# A nanobody against PilZ: review of interface substitutions

The target is the bacterial pilus assembly protein PilZ, possibly a single domain of it, and the binder is a nanobody (VHH). All structures and binding outcomes here come from a prediction model, and none has been measured.

Target sequence: MAEKRNINRYRKRLQLRFGENGPAHMAFTEDISESGLFIRTSRVYPPNTNLEIELLSIEDDELVNMKGVVMWAKAVPSALLRTAKKSGMGVKITNITSGEECYNKLLD

Starting nanobody: QVQLQESGGGLVQAGGSLRLSCAASGSIGIIQLTTWYRQAPGKQREWVATMTPKGRKNYASSVEGRFTLSRDNAKNTVYLQMNSLKPEDTAVYYCNLVAEEKEYWGQGTQVTVSS

The predicted pose of the binder on its target:
């Protein structure tokens, strides 16, 4: 039986761009971890979509480039937009192509 | 009220150059990102280049080495120098600024590269 692993999640609102064919769409994170991001956006992709992501670290003035895969997507219907619920995606990081040290500093 | 104004687009022969400008009409606070996008007919909007507050730059692979971002803080203007233009660079180019977590868009400027 595989053991469940706890992953520390850090509530951070970080500006990013994401997309299937380059980081075209602006959004913000809800939280980040060693292995993933919660991207708060009304522009959601279905699970198993591969994404390119460009994350801004304002403190380090650096762009973190990464690839990920959508693990879950939640689209809030327009009738519910006045509630506290938010659309978004859980994205698993598959590769950090540049800025890995910068990303690791954000995990605090 | 802040408005973004793009300029510098037009018709150019392949191999030519254009310099796009994007000017903000007033104070928008601390700029977090300066970004150019483009959209060709029938295609989704494509990221072109991003510049950080202190001037670190990142480019799409399709334009790296040919396009250069710059900024003139005294004029509150950002530029995209486009060299060695190809017909596939034909698109409407949009300037985007994010300042204090607010997103501002220009109206777009047409770039047409003839073969």
């Amino acid at each position: 039986m595989a053991e469940k692993r706890n992953i520390n999640r850090y509530r951070k609102r970080l500006q990013l761009r994401f997309g299937e064919n380059g980081p075209a769409h602006m959004a913000f994170t809800e939280d980040i971890s060693e292995s993933g991001l919660f991207i708060r956006t009304s522009r959601v992709y279905p699970p198993n979509t591969n994404l390119e992501i460009e994350l801004l670290s304002i403190e380090d003035d650096e762009l973190v480039n990464m690839k990920g895969v959508v693990m879950w997507a939640k689209a809030v219907p327009s009738a519910l937009l006045r509630t506290a619920k938010k659309s978004g995606m859980g994205v698993k990081i598959t590769n950090i192509t540049s800025g890995e040290e910068c990303y690791n500093k954000l995990l605090d | 009220q802040v408005q973004l104004q793009e300029s510098g687009g037009g018709l150019v022969q392949a191999g030519g150059s254009l310099r796009l400008s994007c000017a903000a009409s007033g104070s928008i606070g601390i700029i977090q990102l300066t970004t150019w996008y483009r959209q060709a007919p029938g295609k989704q909007r494509e990221w072109v280049a991003t510049m950080t507050p202190k001037g670190r730059k990142n480019y799409a692979s399709s334009v790296e080495g040919r396009f250069t971002l710059s900024r003139d803080n005294a004029k509150n203007t950002v530029y995209l120098q486009m060299n060695s233009l190809k017909p596939e660079d034909t698109a409407v180019y949009y300037c985007n600024l994010v300042a204090e977590e607010k997103e501002y868009w220009g109206q777009g400027t047409q770039v047409t590269v003839s073969s």

Residues are numbered sequentially along each chain, without an antibody numbering scheme.

The starting design lies across a surface made mostly of β-strands. CDR2 covers an acidic region: binder T50 and N58 hydrogen bond to target E54, while binder T52, K54 and R56 engage target D61, E62 and L63. In CDR1, L33 rests on target Q15 and L56. Framework residues Y37 and W47 lie against target A24 and P23 respectively, and both Y37 and CDR3 residue N96 hydrogen bond to target R17. Further along CDR3, E101 forms a salt bridge with target R13 and touches target F28, and E103 lies on target M26.

Each step makes one or more substitutions in the reference, meaning the best design so far, and is compared with it.

## The charged contacts and the area around target L56 and L63

Step 1 makes R56E+E101D, and predicted binding is greatly reduced. In the reference, binder R56 hydrogen bonds to the backbone of target D61 and lies against E62, while binder E101 pairs with target R13. The model cannot place the variant with confidence, so there are no new contacts to read. Glutamate brings negative charge to an acidic patch, and the shorter aspartate may fall short of R13, but this step cannot separate the two effects.

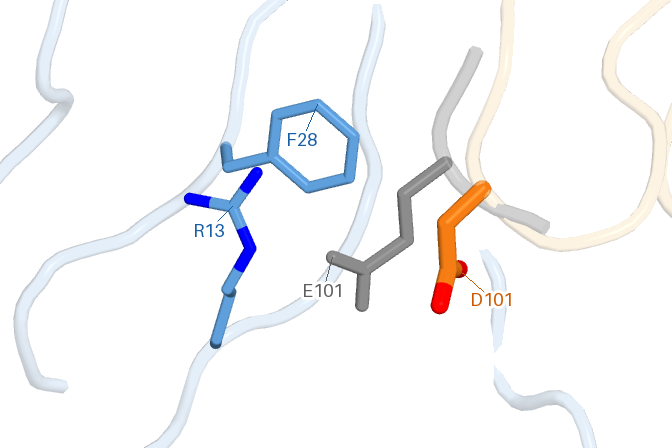
E101D near target R13 and F28, overlaid on the reference pose, with the old side chain gray, the new one orange and target residues blue. Only one of the repeated predictions is pictured each time, with dashes for its possible hydrogen bonds; some don't hold up in repeat predictions, and the text doesn't count them.

L33M+T52N, in step 2, is far inferior by the score and has no reliable docked arrangement. Binder L33 normally sits on target Q15 and L56, and binder T52 both hydrogen bonds to target D61 and touches L63. Methionine is more flexible than leucine, and asparagine lacks threonine's methyl group, so either could loosen the fit.

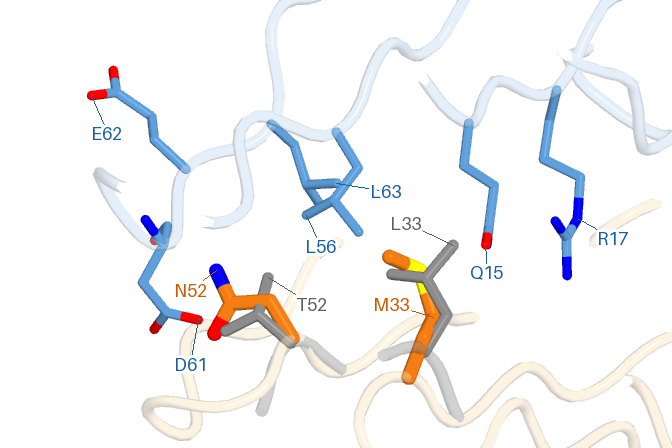
L33M+T52N overlaid on the reference pose, with target Q15, R17, L56, D61, E62 and L63.

Step 3 tries L33I alone, which is predicted to be deleterious, though less severely than the preceding pairs. Its binding mode is also uncertain. Isoleucine has the size and hydrophobicity of leucine but branches closer to the backbone, which suggests that the contact with target Q15 and L56 depends on shape.

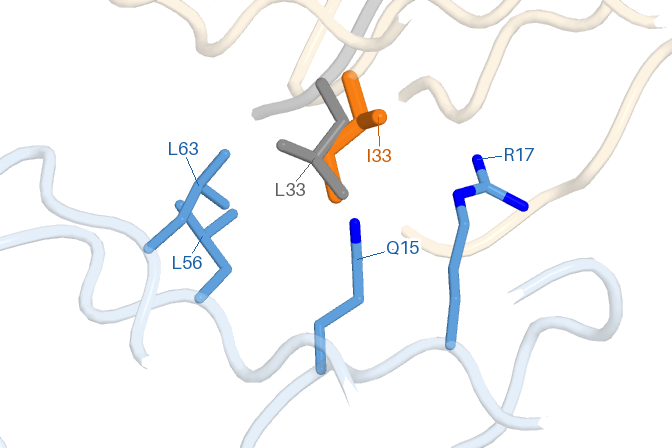
L33I with target Q15, R17, L56 and L63.

With T52H in step 4, predicted binding falls sharply and the model settles on no convincing complex. Histidine can donate a hydrogen bond, but its ring probably does not fit where the small threonine meets target D61 and L63. The starting design remains the reference.

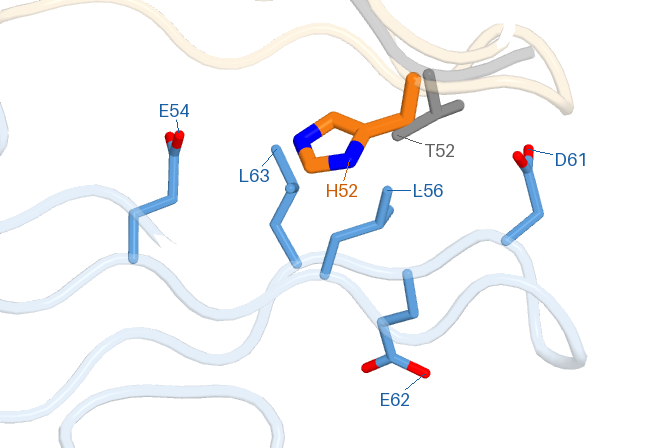
T52H overlaid on the reference pose, with target E54, L56, D61, E62 and L63.

## CDR2 and CDR3 beside target D61 and Q15

Step 5 introduces P53A+V98S, and predicted binding is improved. Binder P53 only grazes target D61, whereas A53 makes a backbone hydrogen bond to it, consistent with alanine having the amide hydrogen that proline lacks. Binder V98 is marginally in contact with target Q15 and R17, and S98 now hydrogen bonds to Q15. Binder R56 also gains a salt bridge with target E62. Neither substitution can be credited alone, and both are carried into the new reference.

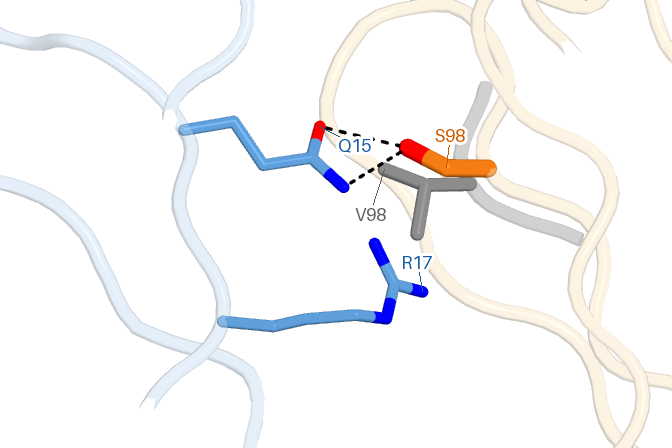
V98S with target Q15 and R17.

In step 6, S98D+E101W is predicted to be strongly deleterious. The pair replaces the serine bonded to target Q15 with a charged residue, and the glutamate paired with target R13 with a large neutral ring. Tryptophan might in principle stack on target F28, but no trustworthy pose emerges to show this, and either change could be responsible.

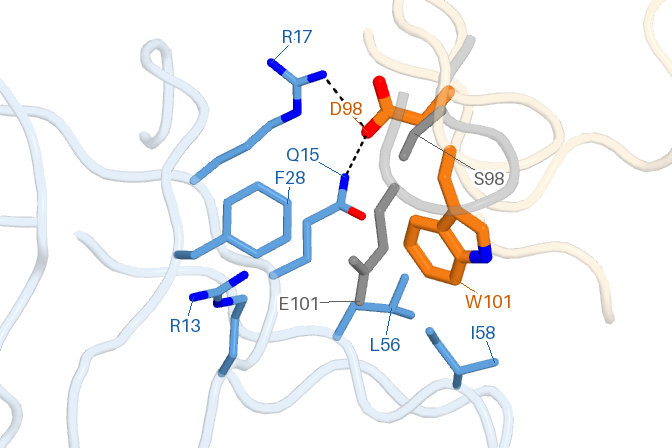
S98D+E101W with target R13, Q15, R17, F28, L56 and I58.

R56E returns by itself in step 7 and is much inferior by the score, with no dependable placement. Binder R56 now has a salt bridge to target E62, so reversing its charge likely turns attraction into repulsion. This could be enough to account for step 1, leaving the effect of E101D unknown.

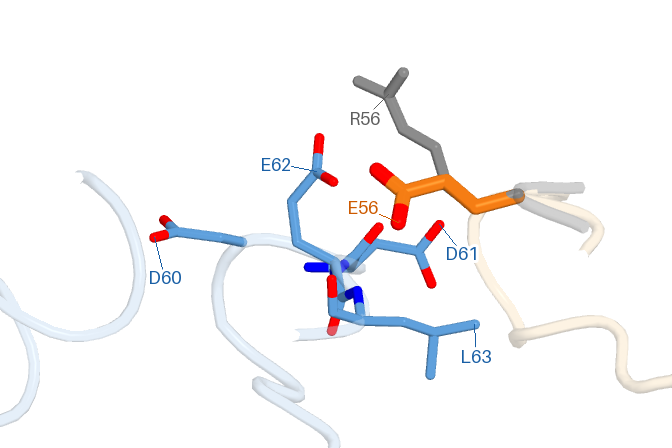
R56E overlaid on the reference pose, with target D60, D61, E62 and L63.

Step 8 makes E103K, and predicted binding is heavily reduced. Binder E103 lies on target M26 without a salt bridge, so its contacts do not explain why the variant fails to dock confidently. One possibility is that lysine is unwelcome so close to the positive charge of target R17.

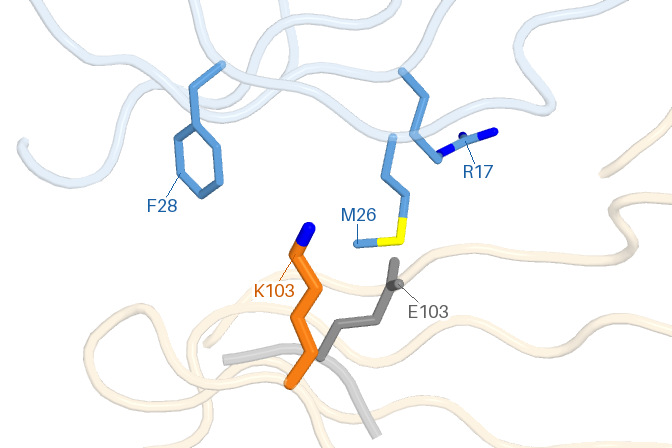
E103K with target R17, M26 and F28.

## Side-chain size and charge along the strands

T52R, in step 9, is predicted to be highly deleterious and leaves the complex undefined. A positive charge might seem suited to target D61 and E62, but arginine is much longer than the threonine that bonds to D61 and touches L63. As with histidine, lack of room is the likely reason.

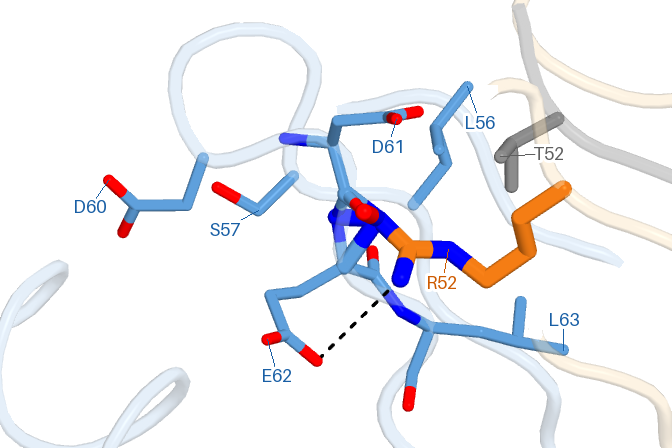
T52R with target L56, S57, D60, D61, E62 and L63.

Step 10 combines L33I+R56H and is far inferior by the score, again without a credible pose. Binder L33 contacts target L56 in this reference, and isoleucine was already unfavorable in the starting design. Histidine is shorter than arginine and mostly uncharged, so it probably cannot keep the salt bridge to target E62, although its share of the loss is not isolated.

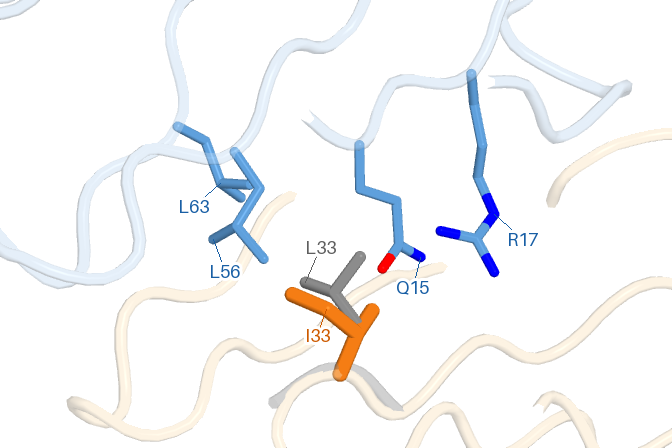
L33I overlaid on the reference pose, with target Q15, R17, L56 and L63.

For S98F in step 11, predicted binding drops steeply and the docking is uncertain. Phenylalanine cannot make the serine's hydrogen bond to target Q15. Since the starting design docks with valine here, the bulk of the ring is probably a greater problem than the missing hydroxyl.

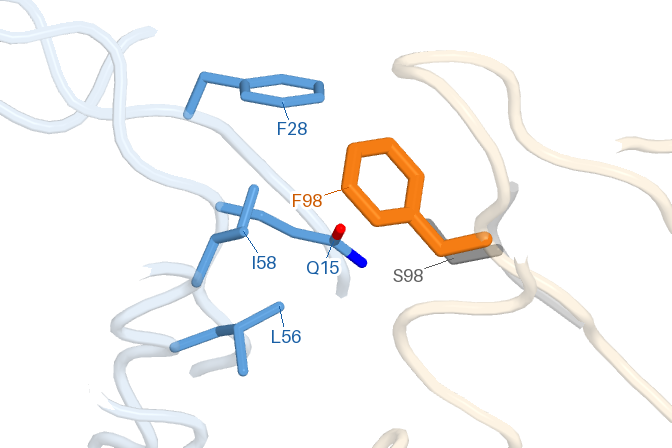
S98F with target Q15, F28, L56 and I58.

Step 12, T35Q+T52I, is predicted to be very deleterious, and the model finds no well-supported complex. Binder T35 hydrogen bonds to target R17 in this reference, and binder T52 to target D61. Isoleucine keeps threonine's branching but is larger and has no hydroxyl. Given the other results at position 52, it is a plausible cause, and little can be concluded about glutamine at 35.

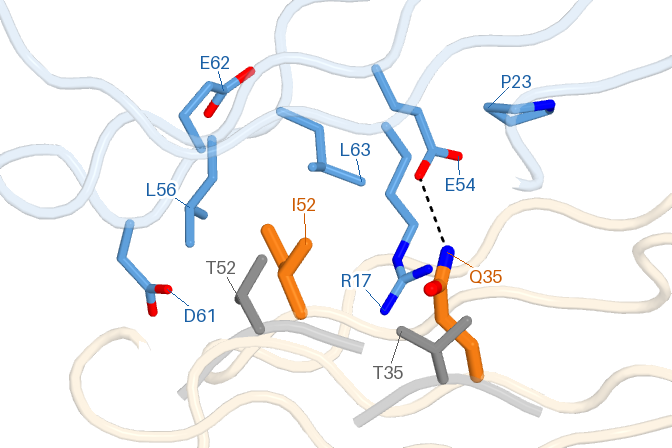
T35Q+T52I with target R17, P23, E54, L56, D61, E62 and L63.

E103W, in step 13, leaves predicted binding essentially unchanged. Where glutamate touches target M26, tryptophan spreads over target Q15, M26, A27 and F28, and binder W105 also reaches M26. Meanwhile binder Y37 loses a hydrogen bond to the backbone of target A24, which may offset the added packing. The substitution is not kept, but it suggests that position 103 does not need a negative charge, and that the lysine in step 8 was itself the problem.

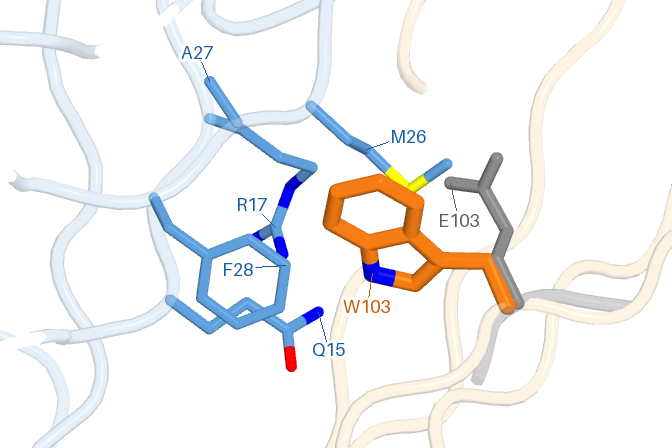
E103W with target Q15, R17, M26, A27 and F28.

Step 14 makes A53I+K54E, which is much inferior by the score and cannot be placed reliably. Binder A53 and K54 both make backbone hydrogen bonds to target D61, and K54 also lies against it. A branched isoleucine could distort this turn, while glutamate puts negative charge beside the target's acidic run from E59 to E62. The reference is still the design from step 5.

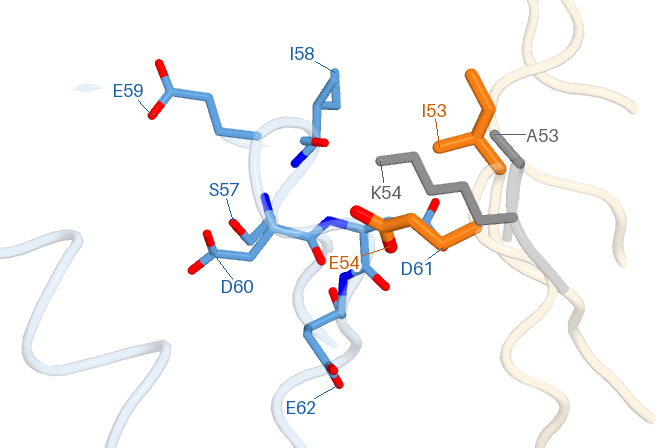
A53I+K54E overlaid on the reference pose, with target S57, I58, E59, D60, D61 and E62.

## CDR1 and the CDR2 turn

In step 15, Q32D is predicted to be beneficial. Binder Q32 rests against target I58, whereas the shorter D32 only brushes target Q15, L56 and I58. No new bond appears, so the contacts do not explain the gain. Q32D is carried forward.

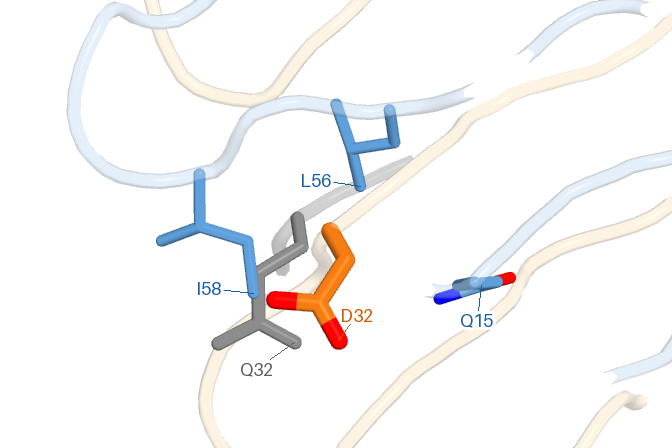
Q32D with target Q15, L56 and I58.

Step 16 makes T35Y, and predicted binding is greatly improved. Binder T35 now has only slight contact with target R17. Tyrosine lays its ring against target R17 and P23 and hydrogen bonds to target E54, so it appears to fill unused space while finding a polar partner at the far end. Nearby, binder L33 regains contact with target Q15, and binder Y37 shifts its backbone partner from target A24 to P23. This design becomes the reference.

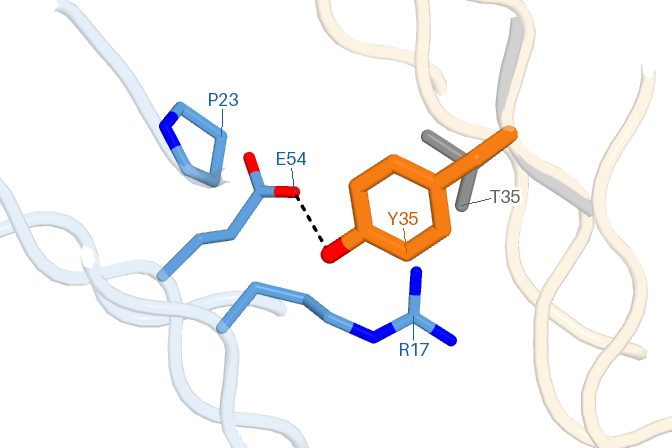
T35Y with target R17, P23 and E54.

A53P+G55F, in step 17, is far inferior by the score, although the complex remains well defined. Proline gives up the backbone hydrogen bond from binder A53 to target D61, and F55, like the glycine before it, hardly reaches D61. Binder Y35 loses contact with target P23 and binder R56 with target L63, while binder E103 gains a salt bridge to target R17. Losing a flexible glycine may strain the turn, but that effect cannot be separated from the return of proline.

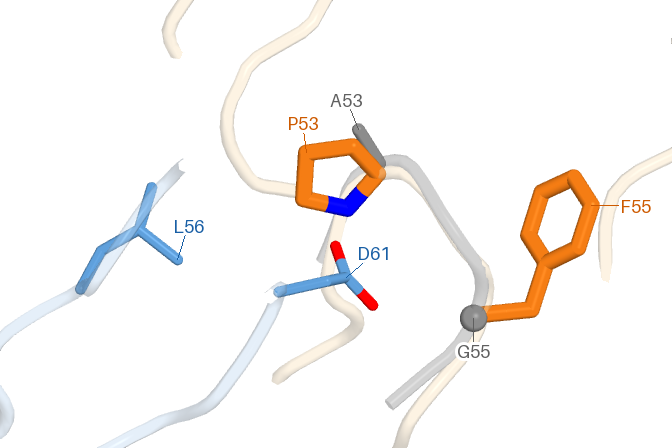
A53P+G55F with target L56 and D61.

Step 18 tests K54E alone, and it is predicted to be strongly deleterious, with no secure binding mode. The hydrogen bond from binder K54 to target D61 uses the backbone, which glutamate could also supply, so charge repulsion is the more likely cause. It may also account for step 14, leaving A53I unresolved.

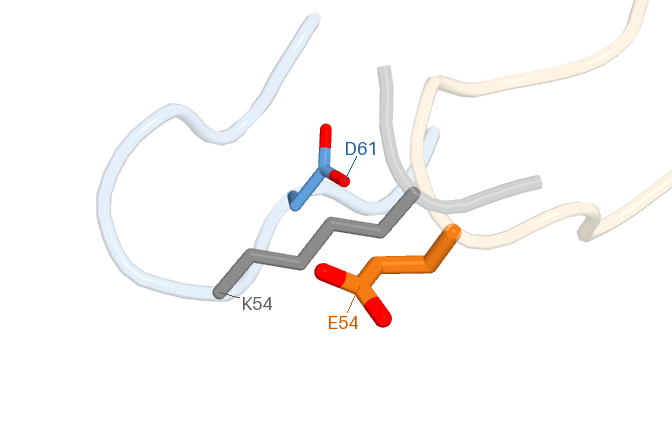
K54E with target D61.

## The whole interface

The best design is the one from step 16, which carries Q32D+T35Y+P53A+V98S. It is far superior to the starting design by the score, and its interface is modelled with confidence.

Final nanobody: QVQLQESGGGLVQAGGSLRLSCAASGSIGIIDLTYWYRQAPGKQREWVATMTAKGRKNYASSVEGRFTLSRDNAKNTVYLQMNSLKPEDTAVYYCNLSAEEKEYWGQGTQVTVSS

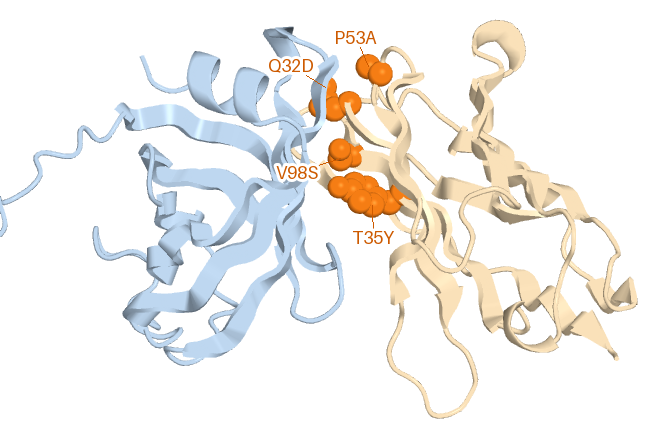
The final complex, with the target pale blue, the binder pale orange and the side chains that differ from the start shown as orange spheres.

Around target D61, E62 and L63, the predictions favor a compact CDR2 with positive charge. That means threonine at binder position 52, a backbone at 53 that can donate a hydrogen bond, as alanine's does, and K54 and R56 facing the acidic residues. Binder T50 and N58 anchor target E54 throughout the retained designs, though neither is varied.

Between target R17, P23 and E54, the predictions favor an aromatic ring with a polar tip, supplied by binder Y35 and supported by the unvaried Y37, W47 and N96. Near target Q15 and L56, they favor leucine at binder position 33 and a small residue such as serine at 98, with aspartate preferred over glutamine at 32 for reasons that remain unclear. Binder E101 keeps its salt bridge to target R13, but is never changed alone, and position 103 accepts either glutamate or tryptophan.

The changes to avoid, by these predictions, are negative charge at binder positions 54 and 56, bulky side chains at 52 and 98, isoleucine at 33 and lysine at 103.